# Changing an antibody against SpoVG

A lone tyrosine lies among the lysines and acidic residues of this site on the septation protein SpoVG, from unclassified Elusimicrobiota. The binder is an antibody Fv.

Target: MEITEVRITPRPEEKLKAYVDITLDSCFVVHNIRIVKLEKGLRVFMPARKKEDGTYKEIAHPITSDFRKRLEEKILAAYETKSKEIA

Starting design: VH: EVQLLESGGGLVQPGGSLRLSCAASGFSVSDYTMGWVRQAPGKGLEWVSSIDVITDNTYYADSVKGRFTISRDNSKNTLYLQMNSLRAEDTAVYYCAKIEGLHGSSALDYWGQGTLVTVSS VL: DIQMTQSPSSLSASVGDRVTITCRASQYIDIYLNWYQQKPGKAPKLLIYSASNLQSGVPSRFSGSGSGTDFTLTISSLQPEDFATYYCQQDYDGPLTFGQGTKVEIK

Folding the sequences together gives this model.
Amino acid sequence: MEITEVRITPRPEEKLKAYVDITLDSCFVVHNIRIVKLEKGLRVFMPARKKEDGTYKEIAHPITSDFRKRLEEKILAAYETKSKEIA
Amino acid sequence: EVQLLESGGGLVQPGGSLRLSCAASGFSVSDYTMGWVRQAPGKGLEWVSSIDVITDNTYYADSVKGRFTISRDNSKNTLYLQMNSLRAEDTAVYYCAKIEGLHGSSALDYWGQGTLVTVSS
Amino acid sequence: DIQMTQSPSSLSASVGDRVTITCRASQYIDIYLNWYQQKPGKAPKLLIYSASNLQSGVPSRFSGSGSGTDFTLTISSLQPEDFATYYCQQDYDGPLTFGQGTKVEIK
């Protein structure tokens, strides 16, 4: 499964830094991925439904650790590039 | 290395107030969804409240809504539960917990030792 | 809310026994079930997350299985330190809820 496009929409907020869209194999899109700045660094959150207790249930996500790692690295690299364009 | 330590429990009359504290070490309380879970004597576990990692929005069980307020102080690395209008049925050991923090995962991977709240005339 | 029902409520067993505890959800929860161990006077400790994944530092004699509505915690050879109360908990849909507990006692 190939990540064929990563689109970054920056947000001027303290924690929420961007929304992300990805395209898989040029034929399937995933919306509402988020990049969040935490004290330990930037973290990628998959699209999720928020439950009544404030916890999240992911509605689209990697099911293998290798793909999750590769996806998050590609997203964060794209974010770094986008951040340099805006600065 | 991860540690959570609750304090502030005690004996209080119905209608009274208490504030619980949960001091964290080994991680930042601002990096995770944090929550409170209680256990009445001889009973099971009940989720009470959570504070969301992304938005800092707060959430409450129906049984405590309007009476309890969860908050955190990132400079002190501490979670709080303000409990007002206490009732006998609020008598329990109160645990703070770290919620794993990945989307779709809500396992409570670290718990404090608990602090006892007794609401009695 | 999703109700979690454990069976049995209590059991007596000897060191070395194989112990099985079941947990049933009132509706479909996929694999979103966690298991905790609680010893008297202590906080719960996470054992298993997402039905079958062993938490770091938990002995391999603990295992979990199941999906959908029916789940099982197994202790393959009970040790003296395993006498405790065990709770299941769902994180499929809000609010997160716990089973009533299963107490494992020395026979």

All structures and outcomes here are likely but unverified predictions, computed rather than measured. HC and LC mark heavy- and light-chain residues, numbered sequentially along each chain; unprefixed residues are the target's. Each mutant is made from, and compared with, the best design so far.

## HC D31L + HC V53Y + HC G104A + LC Y92P

Q: HC Asp31 grips the Leu38–Lys40 loop, HC Val53 touches Lys15 and Phe45, HC Gly104 grazes Tyr56–Glu58, and LC Tyr92 hydrogen-bonds to Lys57. If only improved binders are worth making, does this mutant qualify?

A: It doesn't; predicted binding falls sharply. No reliable pose emerges, so the cause cannot be traced.

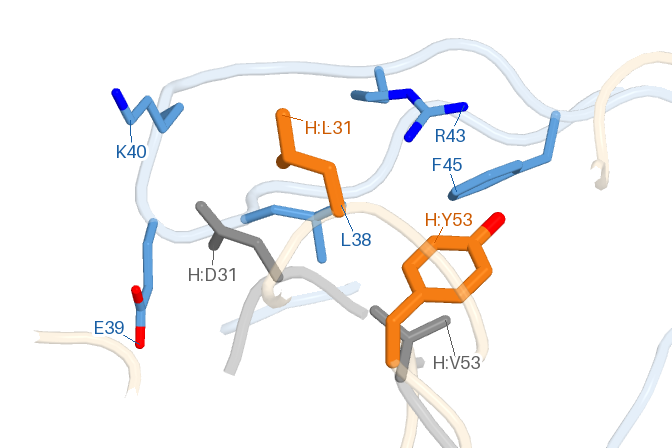
HC D31L and HC V53Y near Leu38, Glu39, Lys40 and Phe45, with old side chains gray, new ones orange and target residues blue. Each close-up shows one of several predicted models, with close polar atoms joined by dashes; the text goes by what most predictions agree on, which may be fewer bonds.

## HC I54S + LC D93N

Q: HC Ile54 packs against Val36, Phe45 and Tyr56, and LC Asp93 forms a salt bridge with Arg49. Do these changes compromise recognition?

A: Yes, severely, in the prediction. The pose is uncertain, but losing both a hydrophobic anchor and a charge pair is a plausible cause.

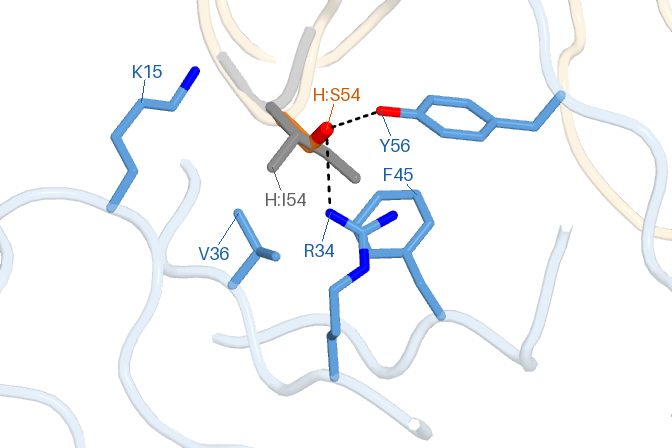
HC I54S beside Val36, Phe45 and Tyr56.

## HC L102W + LC G94L

Q: HC Leu102 has no stable contact, and LC Gly94 brushes Lys51–Asp53. Is this mutant an upgrade or a downgrade?

A: A large predicted downgrade, with no dependable pose. The added bulk may not fit, or the light-chain loop may need glycine's flexibility.

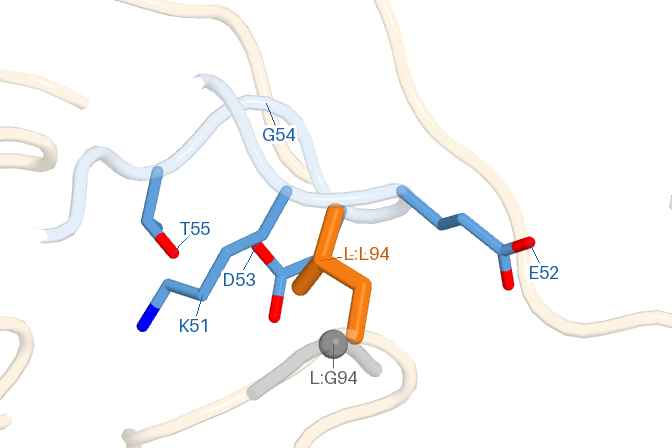
LC G94L overlaid on the earlier design's pose, near Lys51, Glu52 and Asp53.

## HC S106N + LC L96M

Q: HC Ser106 hydrogen-bonds to Lys51 and Thr55, while LC Leu96 rests on Asp53 and bonds to it through its own backbone. Keep or toss?

A: Keep; predicted binding improves greatly, making this the best design so far. HC Asn106 packs on Thr55 and bonds to the Tyr56 backbone, and LC Met96 retains the Asp53 bond. HC Val53 now reaches Leu38, and LC Pro95 reaches Glu52. The antibody may sit more snugly, though neither change can be credited alone.

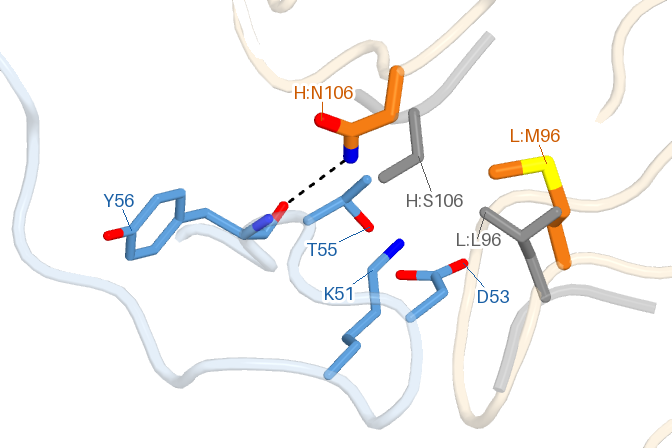
HC S106N and LC L96M with Lys51, Asp53, Thr55 and Tyr56.

## HC Y32R + HC Y59T

Q: HC Tyr32 hydrogen-bonds to Lys40, while HC Tyr59 bonds to Lys50 and lies against Asp53 and Gly54. Is the mutant weaker or stronger?

A: Much weaker, as modelled. HC Arg32 sits near Arg43, which probably repels it. HC Thr59 stays on Asp53 and Gly54 but seems too short to reach Lys50.

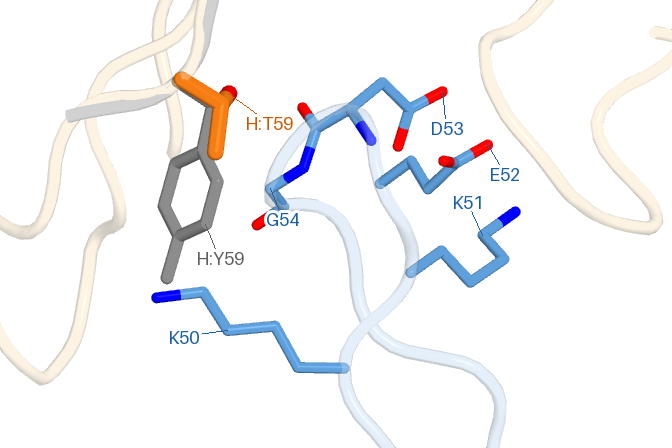
HC Y59T beside Lys50, Asp53 and Gly54.

## HC Y32D + HC T33G + HC G101L + HC N106S

Q: HC Tyr32 bonds to Lys40, HC Thr33 grazes Thr55, HC Gly101 grazes Arg43, and HC Asn106 holds Thr55 and Tyr56. Does this mutant improve on the best design so far?

A: No, predicted binding is on a par, and the changes are not kept. HC Asp32 pairs with Arg43, HC Gly33 lacks stable contacts, and HC Leu101 packs against Phe45, Tyr56 and Glu58. HC Ser106 makes the same contacts as asparagine. The gains may merely offset lost contacts with Lys40 and Leu38.

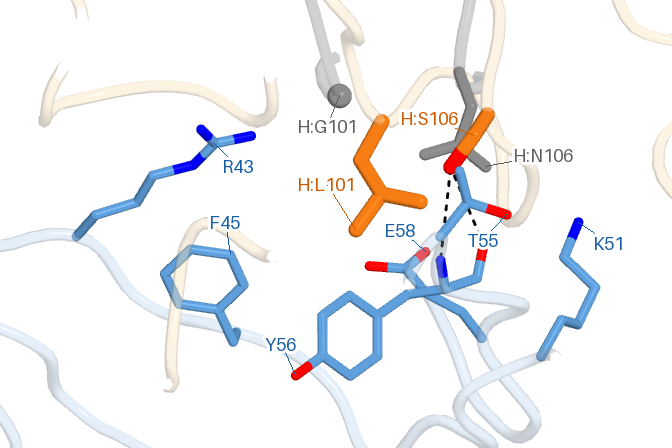
HC N106S and HC G101L with Phe45, Thr55, Tyr56 and Glu58.

## HC G101L + HC N106L

Q: HC Gly101 skims Arg43, and HC Asn106 bonds to the Tyr56 backbone. On a budget reserved for better binders, does this mutant qualify?

A: It doesn't; predicted binding goes down. HC Leu101 now touches only Glu58. HC Leu106 packs on Thr55 and Tyr56, but its side chain cannot hydrogen-bond, which may contribute.

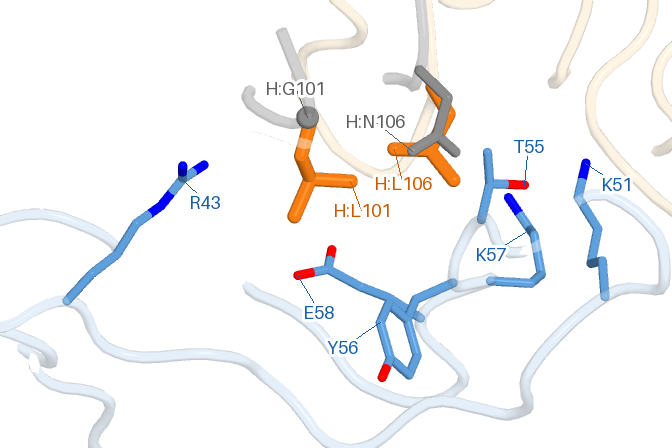
HC N106L and HC G101L near Thr55, Tyr56 and Glu58.

## HC S28A + HC D31Y + HC V53I + LC P95V

Q: HC Ser28 touches Glu39, and HC Asp31 bonds to the backbone of Glu39 and Lys40. HC Val53 meets Lys15, Leu38 and Phe45, and LC Pro95 meets Glu52. Does recognition suffer?

A: Yes, it is predicted to suffer badly. HC Ala28 and LC Val95 remain in contact, but HC Tyr31 loses the backbone bonds, HC Ile53 leaves Phe45, and HC Ile54 leaves Val36. The larger side chains may unseat the hydrophobic patch.

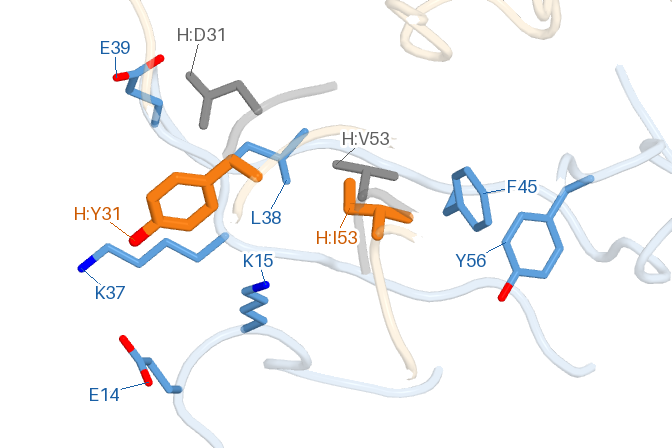
HC D31Y and HC V53I near Lys15, Leu38, Glu39 and Phe45.

## HC S28T + HC D52E + HC N57D + HC H103R

Q: HC Ser28 touches Glu39, HC Asp52 binds Lys50 and Tyr56, HC Asn57 has no stable partner, and HC His103 rests on Arg68. Upgrade or downgrade?

A: A predicted upgrade, and now the best design so far. HC Glu52 keeps both partners and adds packing on Lys50, which also gains a salt bridge from HC Asp57 and a hydrogen bond from HC Thr55. HC Thr28 stays on Glu39, while HC Arg103 only grazes Arg68. Surrounding the lysine's positive charge is the likeliest benefit, though no change is tested alone.

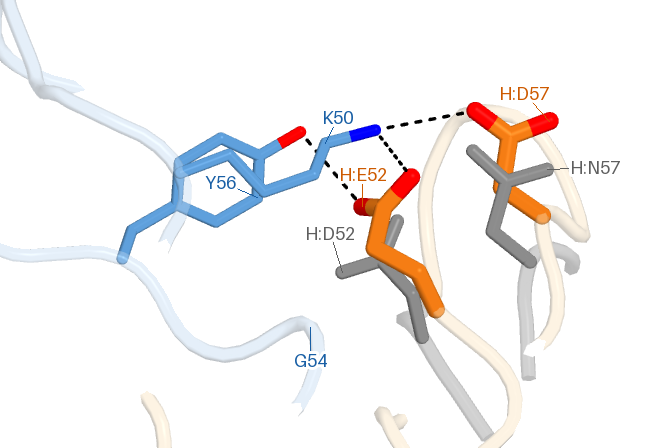
HC D52E and HC N57D with Lys50 and Tyr56.

## HC D31H + HC T55Y + HC N106E + LC Y92E

Q: HC Asp31 holds Leu38–Lys40, HC Thr55 bonds to Lys50, HC Asn106 to Tyr56, and LC Tyr92 to Lys57. Does this mutant stay or go?

A: It goes; computed binding worsens. HC Glu106 keeps the Tyr56 bond and LC Glu92 pairs with Lys57. However, HC Tyr55 trades Lys50 for Glu13, and both HC His31 and HC Tyr32 lose their bonds to Lys40. Loosening those two lysines probably outweighs the gains.

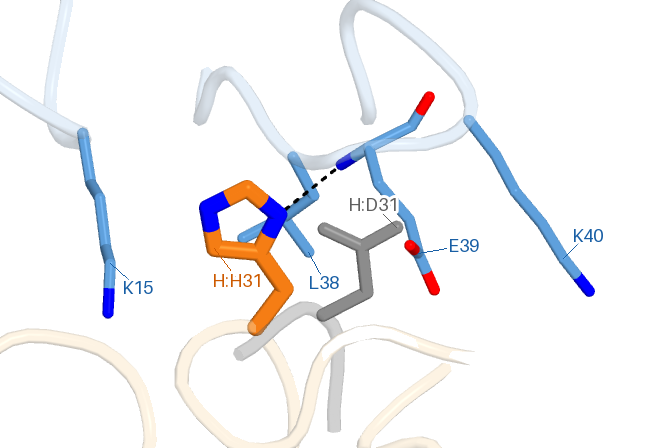
HC D31H beside Leu38, Glu39 and Lys40.

## HC Y32I + HC D57F

Q: HC Tyr32 packs on and bonds to Lys40, and HC Asp57 pairs with Lys50. Weaker or stronger?

A: Far weaker in the prediction. Neither new residue finds a stable contact, probably because nonpolar side chains offer a lysine's charged tip nothing.

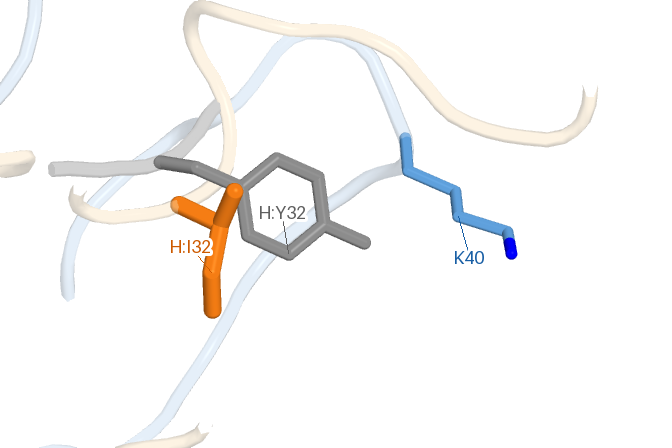
HC Y32I near Lys40.

## HC V53K + HC T55D + HC N106D + LC Y92E

Q: HC Val53 meets Lys15 and Phe45, HC Thr55 bonds to Lys50, HC Asn106 to Tyr56, and LC Tyr92 to Lys57. Is binding improved?

A: No, it is predicted to decline steeply. Yet HC Asp55 pairs with Lys50, HC Asp106 with Lys51, and LC Glu92 with Arg49 and Lys57. HC Lys53 keeps valine's contacts, while HC Ile54 loses Tyr56. The contacts explain little here, though placing a charge against Phe45 may be costly.

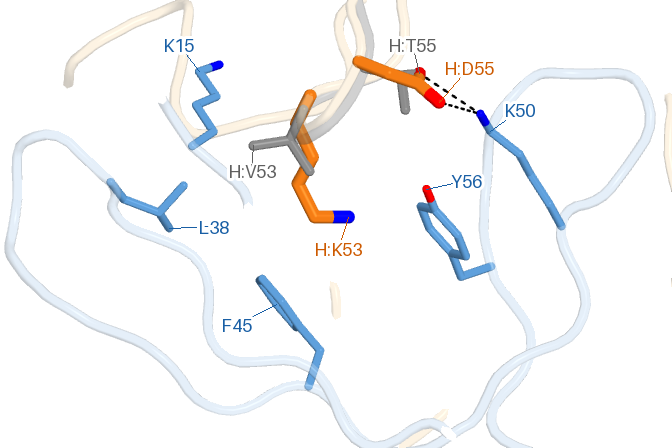
HC V53K and HC T55D with Lys15, Phe45, Lys50 and Tyr56.

## HC S30R + HC T33L + HC S50G + HC I54V

Q: HC Ser30 bonds to Lys15, HC Thr33 grazes Gly54, HC Ser50 bonds to the Asp53 backbone, and HC Ile54 covers Val36, Phe45 and Tyr56. Does this mutant make the cut?

A: It doesn't; expected binding drops sharply. HC Arg30 swaps Lys15 for a salt bridge with Glu39, and HC Leu33 reaches Thr55. HC Gly50 loses its bond, and HC Val54 touches only Val36. As with serine earlier, a smaller residue at HC 54 may underfill the patch.

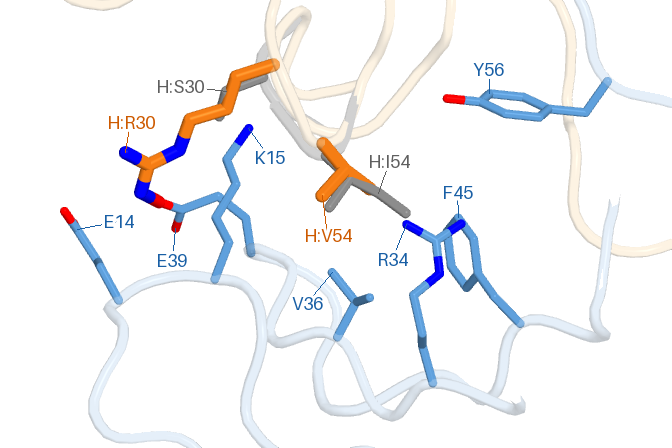
HC I54V and HC S30R near Lys15, Val36, Glu39, Phe45 and Tyr56.

## HC E52L + LC Y32K

Q: HC Glu52 pairs with Lys50 and bonds to Tyr56, while LC Tyr32 brushes His61. Is recognition compromised?

A: Yes, heavily, according to the prediction. HC Leu52 still packs there but makes neither polar bond, LC Lys32 has no stable contact, and the backbone bonds to Lys15 disappear. Shape alone seems insufficient beside Lys50.

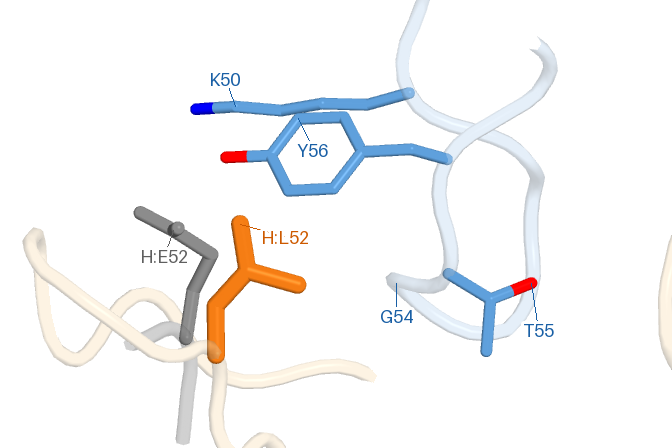
HC E52L with Lys50, Gly54 and Tyr56.

## HC T28V + HC Y32K + LC Y92L + LC D93G

Q: HC Thr28 touches Glu39, HC Tyr32 bonds to Lys40, LC Tyr92 bonds to Lys57, and LC Asp93 pairs with Arg49. Is this a step up or down?

A: A predicted step down. HC Val28 adds packing on Lys40, and LC Leu92 stays against Lys57. But LC Gly93 forfeits the salt bridge and HC Lys32 sits near the like-charged Arg43, both plausible costs.

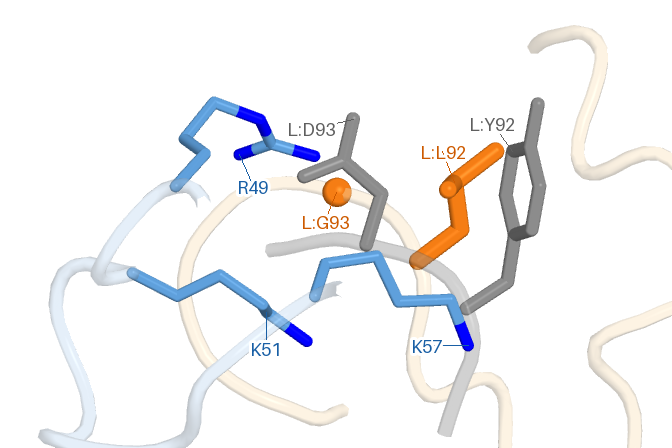
LC Y92L and LC D93G near Arg49, Lys51 and Lys57.

## HC T33F + HC Y59L + LC Y92Q + LC M96I

Q: HC Thr33 grazes Gly54, HC Tyr59 bonds to Lys50 and covers Glu52–Gly54, LC Tyr92 bonds to Lys57, and LC Met96 to Asp53. Keep or toss?

A: Toss; modelled binding is far worse. HC Phe33 packs on Gly54 and Thr55, and both new light-chain residues keep their hydrogen bonds. However, HC Leu59 and HC Thr55 both lose Lys50, again suggesting that this lysine needs its polar partners.

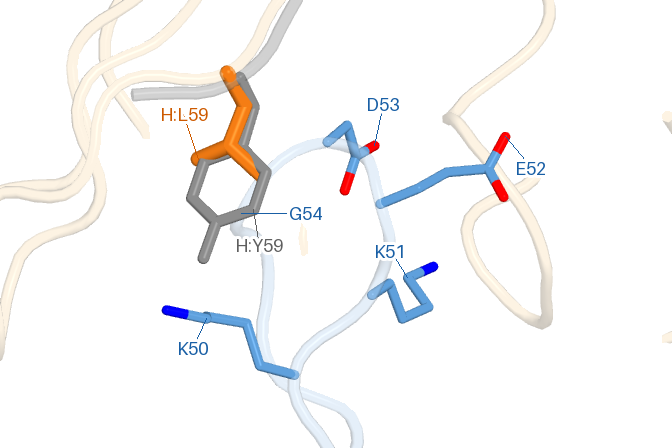
HC Y59L beside Lys50, Glu52, Asp53 and Gly54.

## What SpoVG wants from a binder

The best design overall carries HC S28T + HC D52E + HC N57D + HC H103R + HC S106N + LC L96M. It is predicted to bind far better than the start, and its modelled interface is moderately confident.

Final design: VH: EVQLLESGGGLVQPGGSLRLSCAASGFTVSDYTMGWVRQAPGKGLEWVSSIEVITDDTYYADSVKGRFTISRDNSKNTLYLQMNSLRAEDTAVYYCAKIEGLRGSNALDYWGQGTLVTVSS VL: DIQMTQSPSSLSASVGDRVTITCRASQYIDIYLNWYQQKPGKAPKLLIYSASNLQSGVPSRFSGSGSGTDFTLTISSLQPEDFATYYCQQDYDGPMTFGQGTKVEIK

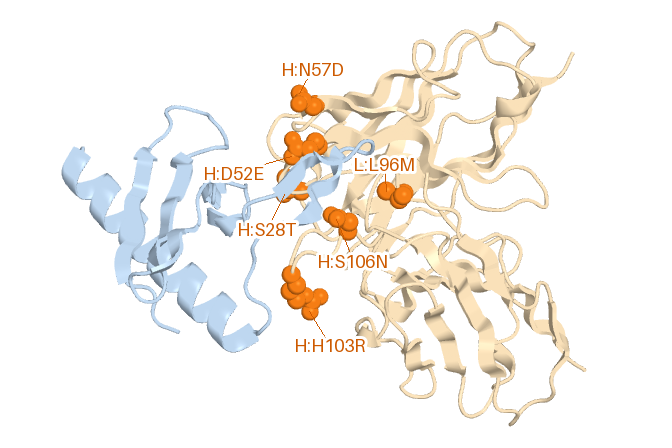
The whole final complex, with the target pale blue, the binder pale orange and side chains that differ from the start as orange spheres.

Every mutant combines changes, so preferences at single positions are inferences. The predictions favor surrounding Lys50 with the acids HC Glu52 and HC Asp57 and the hydroxyls of HC Thr55 and HC Tyr59. Nearby, they favor branched hydrophobic side chains of the right size: HC Val53 on Phe45, and HC Ile54 across Val36, Phe45 and Tyr56.

Around this core, they favor a compact polar residue at HC 106 for the Tyr56 backbone, with LC Met96 beside Asp53. HC Asp31 and HC Tyr32 hold the Leu38–Lys40 loop, while LC Tyr92 and LC Asp93 engage Lys57 and Arg49.

They disfavor positive charge at HC 32, a smaller residue at HC 54, and nonpolar replacements for the partners of Lys50. Extra salt bridges do not ensure better predicted binding, especially when existing packing is lost.